# Fitting an antibody to a THUMP domain protein

The target is a THUMP domain-containing protein from Nitrospirota, possibly just one domain of it. The site spans two helices, a neighbouring strand and nearby loops.

Target: METMLDSWNILATAKERDQRHLVRLLKRFGDFRWTRFLGVLIGRVEDHEAFFAQLQRHEEDEPGFLHPLAKLVPIEQTFAFTVDTFPVRLKEAVLGYAERIDSGSFYVRIERRGGAGEIHSQQLEQELDRTVCDALRARGETPSVDFKNPDLIVAVETIGEECGIGVLPRALRMRYPFVRVP

Starting antibody Fv: VH: QVQLVQSGAEVKKPGASVKVSCKASGYTFTVHTINWVRQATGQGLEWMGGMLGSGLLYGYAQKFQGRVTMTTNTAISTAYMELSSLRSEDTAVYYCVRTSKKPVNNRLTYFFDPWGQGTLVTVSS VL: QSVLTQPPSASGTPGQRVTISCSGSSSNIGRFYVSWYQQLPGTAPKLLIYSNNKRPSGVPDRFSGSKSGTSASLAIGGLQSEDEADYYCAAEDLSSVSSLVFGGGTRLTVL

Every structure and binding effect here is computed rather than measured. H: and L: mark the antibody's heavy and light chains, each numbered sequentially, and unprefixed residues are the target's. Each variant is compared with the parent sequence, the best design so far.

## The helical face and its edges

Is the H:Tyr58Ala/L:Phe32Gly variant better, worse or a tie?

Result: Far worse, by prediction. In the parent sequence, H:Tyr58 in CDR-H2 rests against Thr85 and Val88 and hydrogen-bonds to Arg89, while L:Phe32 in CDR-L1 covers Ala80. The variant cannot be placed reliably, perhaps because losing both rings removes too much packing surface.

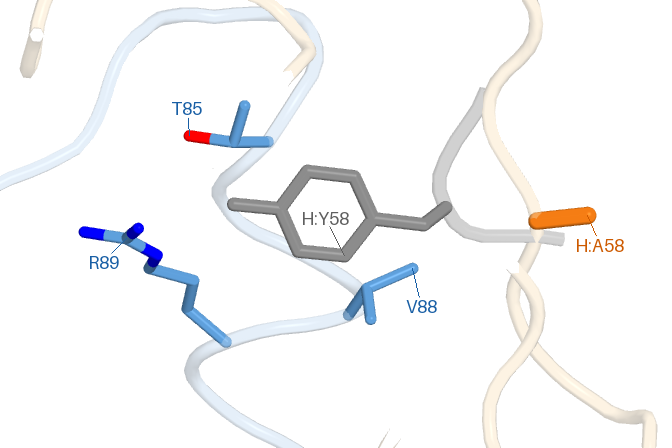
H:Tyr58Ala overlaid on the parent pose, with the old side chain gray, the new one orange, and target Thr85, Val88 and Arg89 blue. Only one of the repeated predictions is pictured each time, with dashes for its possible hydrogen bonds; the text follows the consensus of the predictions, so the two can differ.

What's the call on H:Tyr58Leu/H:Lys101Arg: keep, cut or indifferent?

Result: Keep; predicted binding improves. H:Leu58 retains the Thr85 and Val88 packing without the hydrogen bond. In CDR-H3, H:Lys101 only grazes Glu92, whereas arginine lies against it and hydrogen-bonds to its backbone. Either swap could be responsible, and both carry forward.

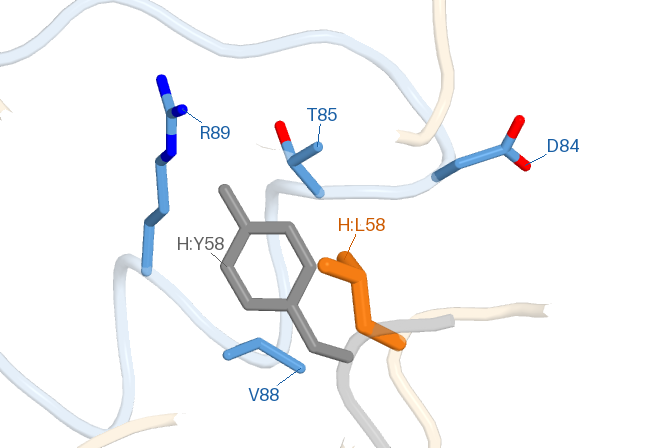
H:Tyr58Leu beside Thr85, Val88 and Arg89.

What happens to binding with H:Ser54Phe/H:Tyr110Leu?

Result: It likely goes up. H:Ser54 in CDR-H2 has no steady partner, but phenylalanine lies across Thr131, Asp134 and Ala135, plausibly burying more helix surface. In CDR-H3, H:Tyr110 packing against Arg89 gives way to a leucine brushing Glu92.

The pose shifts too: H:Thr28 gains hydrogen bonds to Glu99 and Arg139, while H:Thr33 and H:Leu52 lose contacts around Glu92. Both swaps join the parent sequence, their separate effects unknown.

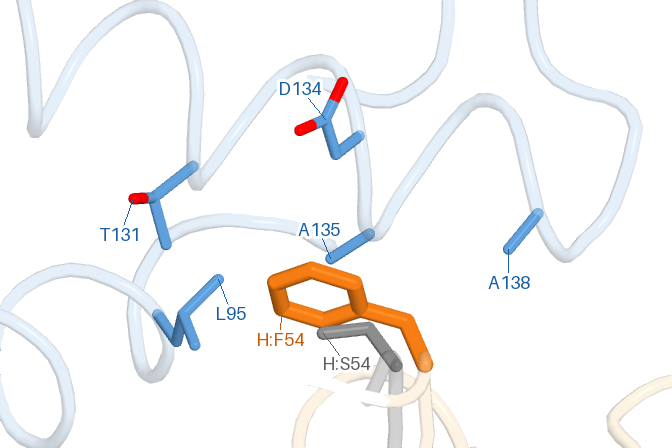
H:Ser54Phe near Thr131, Asp134 and Ala135, with the old binder overlaid on the new pose.

Is L:Phe32His/L:Ser96Gly bad news for binding?

Result: No, the prediction is neither good nor bad. Histidine loosens the Ala80 contact, and glycine in CDR-L3 loses a backbone hydrogen bond to Arg89. These contacts seem dispensable here, and the parent sequence stands.

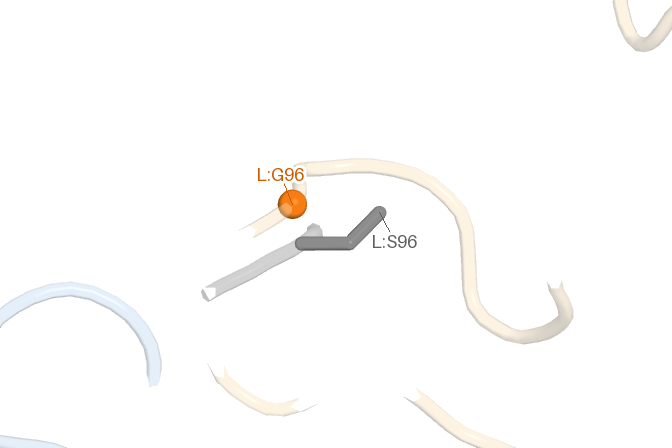
L:Ser96Gly, with no target residue near enough to draw.

## The heavy-chain loops along helix and strand

How would binding shift with H:Thr30Ala/H:Asn105Thr?

Result: It would likely weaken. H:Thr30 in CDR-H1 hydrogen-bonds to the Ala135 backbone and nestles against Ala135 and Ala138. Alanine lacks the hydroxyl and hardly reaches Ala135. That is the likelier cause, since either residue at H:105 only skims the target near Ser7.

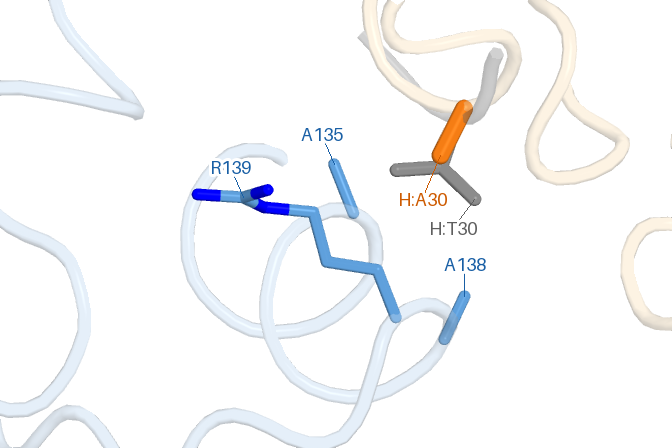
H:Thr30Ala beside Ala135, Ala138 and Arg139.

Better, worse or tie for H:Phe54Trp/H:Arg107Glu?

Result: Much worse in the model, with no trustworthy pose. H:Arg107 in CDR-H3 leans on Phe79 and forms a salt bridge with Glu162, so glutamate may turn attraction into repulsion. Tryptophan might also be too bulky for the helix patch under H:Phe54.

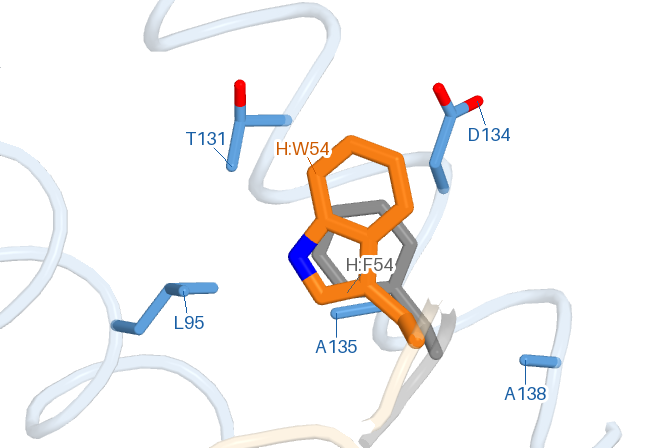
H:Phe54Trp near Leu95, Thr131, Asp134 and Ala135.

Keep, cut or indifferent on H:Pro103Leu/L:Ser99Asn?

Result: Cut; predicted binding worsens sharply. Leucine in CDR-H3 firms up proline's faint contact with Gln77, asparagine in CDR-L3 newly grazes Glu92, and H:Arg101 gains a salt bridge to Glu92. These contacts do not explain the drop.

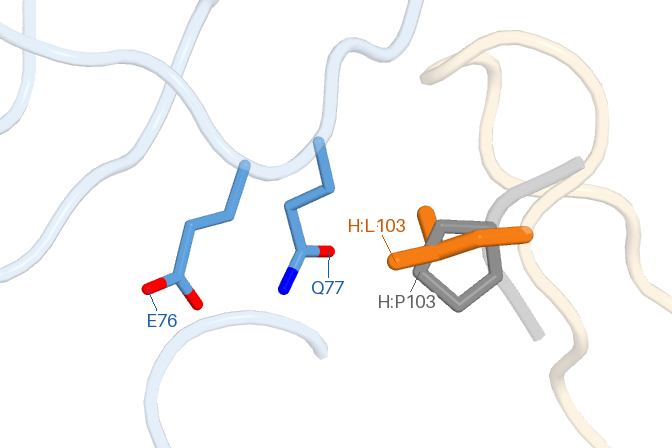
H:Pro103Leu beside Glu76 and Gln77.

What happens to binding in the H:Phe54Tyr/L:Val97Leu variant?

Result: It likely stays put. Tyrosine covers the same helix patch as phenylalanine, suggesting the shared ring does the work. In CDR-L3, leucine sits closer to Val88 and adds a backbone hydrogen bond to Arg89, with no net benefit. Neither swap is kept.

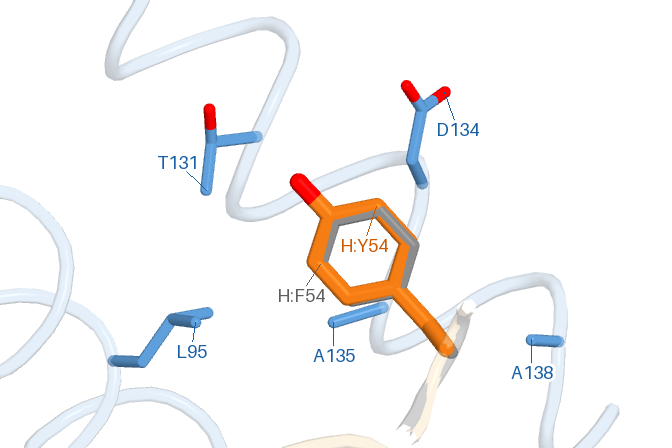
H:Phe54Tyr near Thr131, Asp134 and Ala135.

Would H:Asn106Lys/L:Asp93Tyr be bad news for binding?

Result: Yes, it is predicted to be very bad news. H:Asn106 in CDR-H3 hydrogen-bonds to the backbones of Trp8, Ile75 and Thr78. Lysine keeps only the main-chain pairing with Thr78, probably because a long, charged side chain cannot replace a compact amide. The CDR-L3 swap trades a faint Arg89 contact for one with Thr85, though it may contribute.

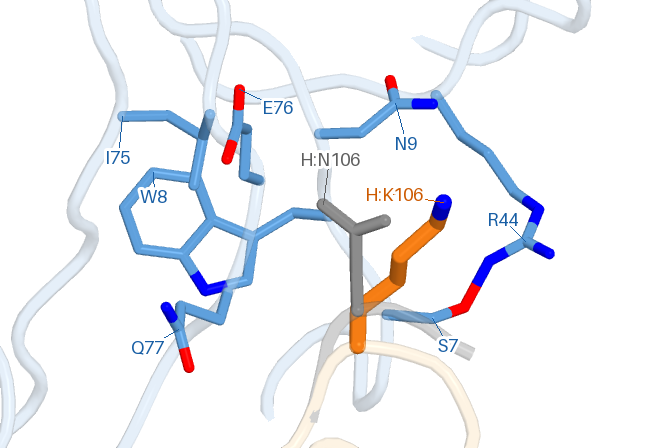
H:Asn106Lys among Trp8, Asn9, Ile75 and Glu76.

## The CDR-H1 and light-chain flanks

How would binding shift if the binder took on H:Thr30Leu?

Result: It would probably weaken. Leucine reaches Ala138 and Arg139 but cannot make threonine's hydrogen bond to Ala135, and nearby H:Thr28 loses its hold on Arg139. Extra nonpolar surface apparently does not repay those losses.

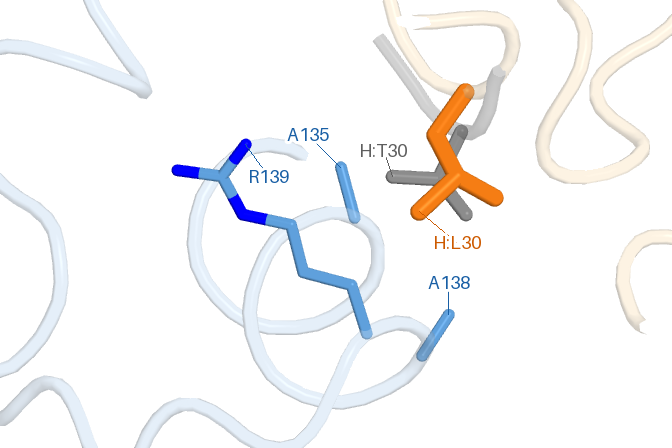
H:Thr30Leu beside Ala135, Ala138 and Arg139.

Which tag fits L:Val97Ala: better, worse or tie?

Result: A predicted tie, so valine stays. Valine only brushes Val88, while the smaller alanine settles against Thr85 and Val88. This position seems relaxed about side-chain size.

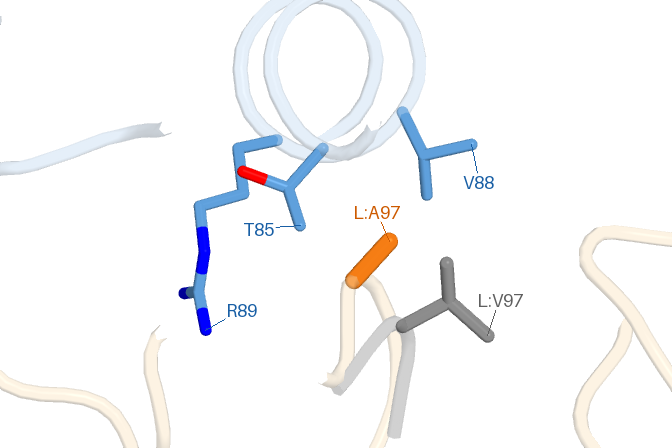
L:Val97Ala near Thr85, Val88 and Arg89.

What's the call on H:Thr30Phe: keep, cut or indifferent?

Result: Cut; modelled binding worsens. The ring touches Ala98, Ala135, Leu136 and Arg139, yet the Ala135 hydrogen bond disappears and H:Thr28 again lets go of Arg139. Alanine, leucine and phenylalanine all lack threonine's hydroxyl, which suggests it matters more than bulk.

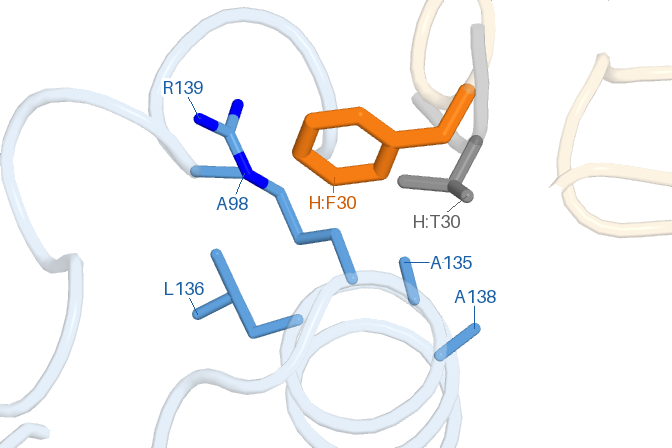
H:Thr30Phe among Ala98, Ala135, Leu136 and Arg139.

What happens to binding with H:Arg101His/L:Arg31Tyr?

Result: It likely goes down. The shorter histidine still meets Glu92 but loses the hydrogen bond to its backbone. In CDR-L1, tyrosine exchanges a Glu162 salt bridge for packing against Met1 and Ala80. Arginine plausibly suits these acidic neighbours better, though either swap could explain the loss.

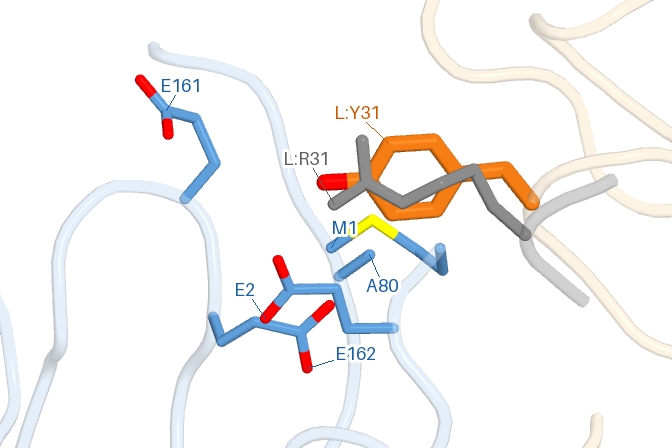
L:Arg31Tyr near Met1, Ala80, Glu161 and Glu162.

Is L:Phe32Leu/L:Asp93Tyr bad news for binding?

Result: No, it is computed to be about neutral, and neither swap is kept. Leucine makes less contact with Ala80, while L:Tyr93 gains a backbone hydrogen bond to Arg89. Light-chain salt bridges to Glu162 and Arg89 vanish, perhaps offset by new contacts with Thr85 and Ala138. Tolerance of L:Asp93Tyr here points toward H:Asn106Lys as the earlier culprit, without proving it.

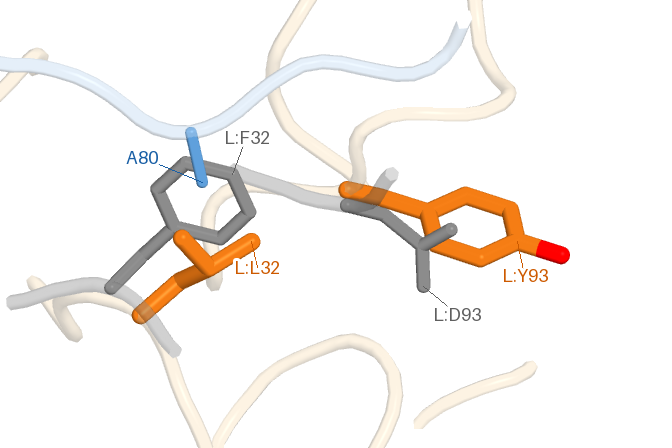
L:Phe32Leu/L:Asp93Tyr with Ala80.

## The middle of the site

How would binding shift with H:Leu58Tyr?

Result: It would likely weaken. The restored tyrosine keeps leucine's Val88 contact but loses Glu92, and its original hydrogen bond to Arg89 does not return. The smaller aliphatic side chain appears to fit this pose better.

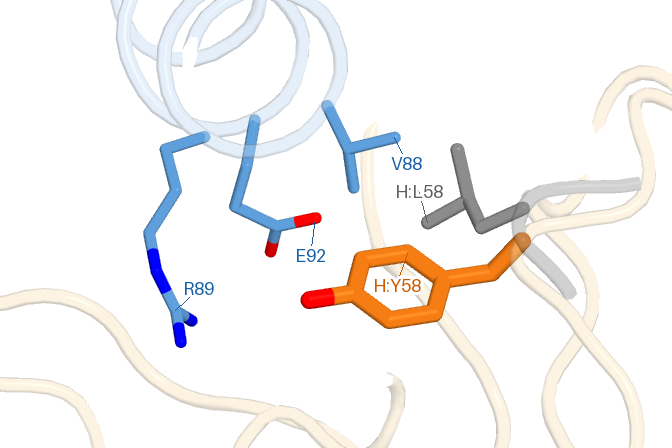
H:Leu58Tyr beside Val88, Arg89 and Glu92.

Is the H:Pro103Val variant better, worse or a tie?

Result: Better, by prediction, and the swap is kept. Valine sits against Gln77, which proline scarcely reaches. H:Arg101 gains a Glu92 salt bridge and H:Arg107 a Thr78 hydrogen bond, although some Glu92 packing goes. Leucine also reaches Gln77, so that contact alone is no explanation; the earlier variant may suffer from leucine's size or from L:Ser99Asn.

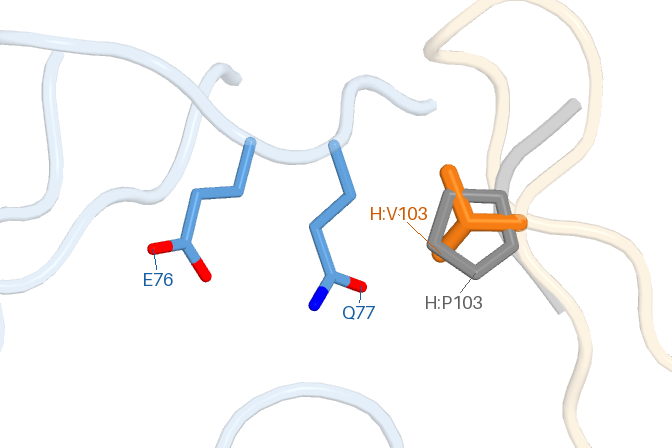
H:Pro103Val beside Glu76 and Gln77.

## The whole interface

The best design carries H:Ser54Phe/H:Tyr58Leu/H:Lys101Arg/H:Pro103Val/H:Tyr110Leu. It is predicted to bind far better than the start, with a confidently modelled interface.

Final sequence: VH: QVQLVQSGAEVKKPGASVKVSCKASGYTFTVHTINWVRQATGQGLEWMGGMLGFGLLLGYAQKFQGRVTMTTNTAISTAYMELSSLRSEDTAVYYCVRTSRKVVNNRLTLFFDPWGQGTLVTVSS VL: QSVLTQPPSASGTPGQRVTISCSGSSSNIGRFYVSWYQQLPGTAPKLLIYSNNKRPSGVPDRFSGSKSGTSASLAIGGLQSEDEADYYCAAEDLSSVSSLVFGGGTRLTVL

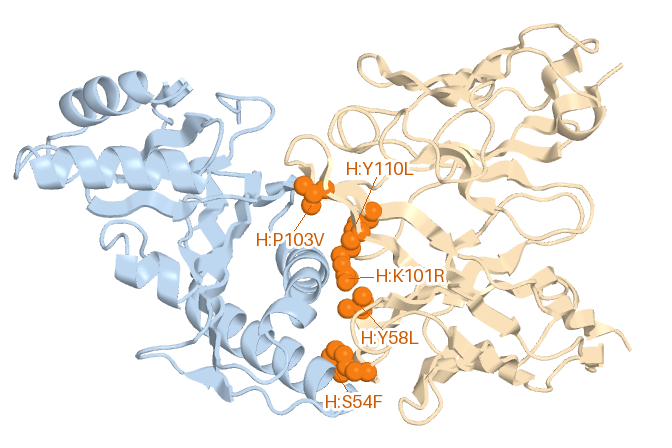
The final complex, with the target pale blue, the binder pale orange and the changed side chains as orange spheres.

The predictions favor a binder that pairs CDR-H3 with the target strand at Thr78 and offers short polar side chains to the target's backbone, notably H:Asn106 and H:Thr30. They favor arginines facing glutamates: H:Arg101 at Glu92, and H:Arg107 and L:Arg31 at the Glu161 and Glu162 patch. For packing, they point to a phenylalanine or tyrosine ring at H:54, leucine at H:58 and valine at H:103, while L:97 is forgiving.

Single swaps argue against large hydrophobic residues at H:30 and tyrosine at H:58. Paired swaps warn, less directly, against lysine at H:106, an acid at H:107, and stripping H:58 and L:32 together. On this target, extra packing is generally not predicted to make up for a lost hydrogen bond to the target's backbone.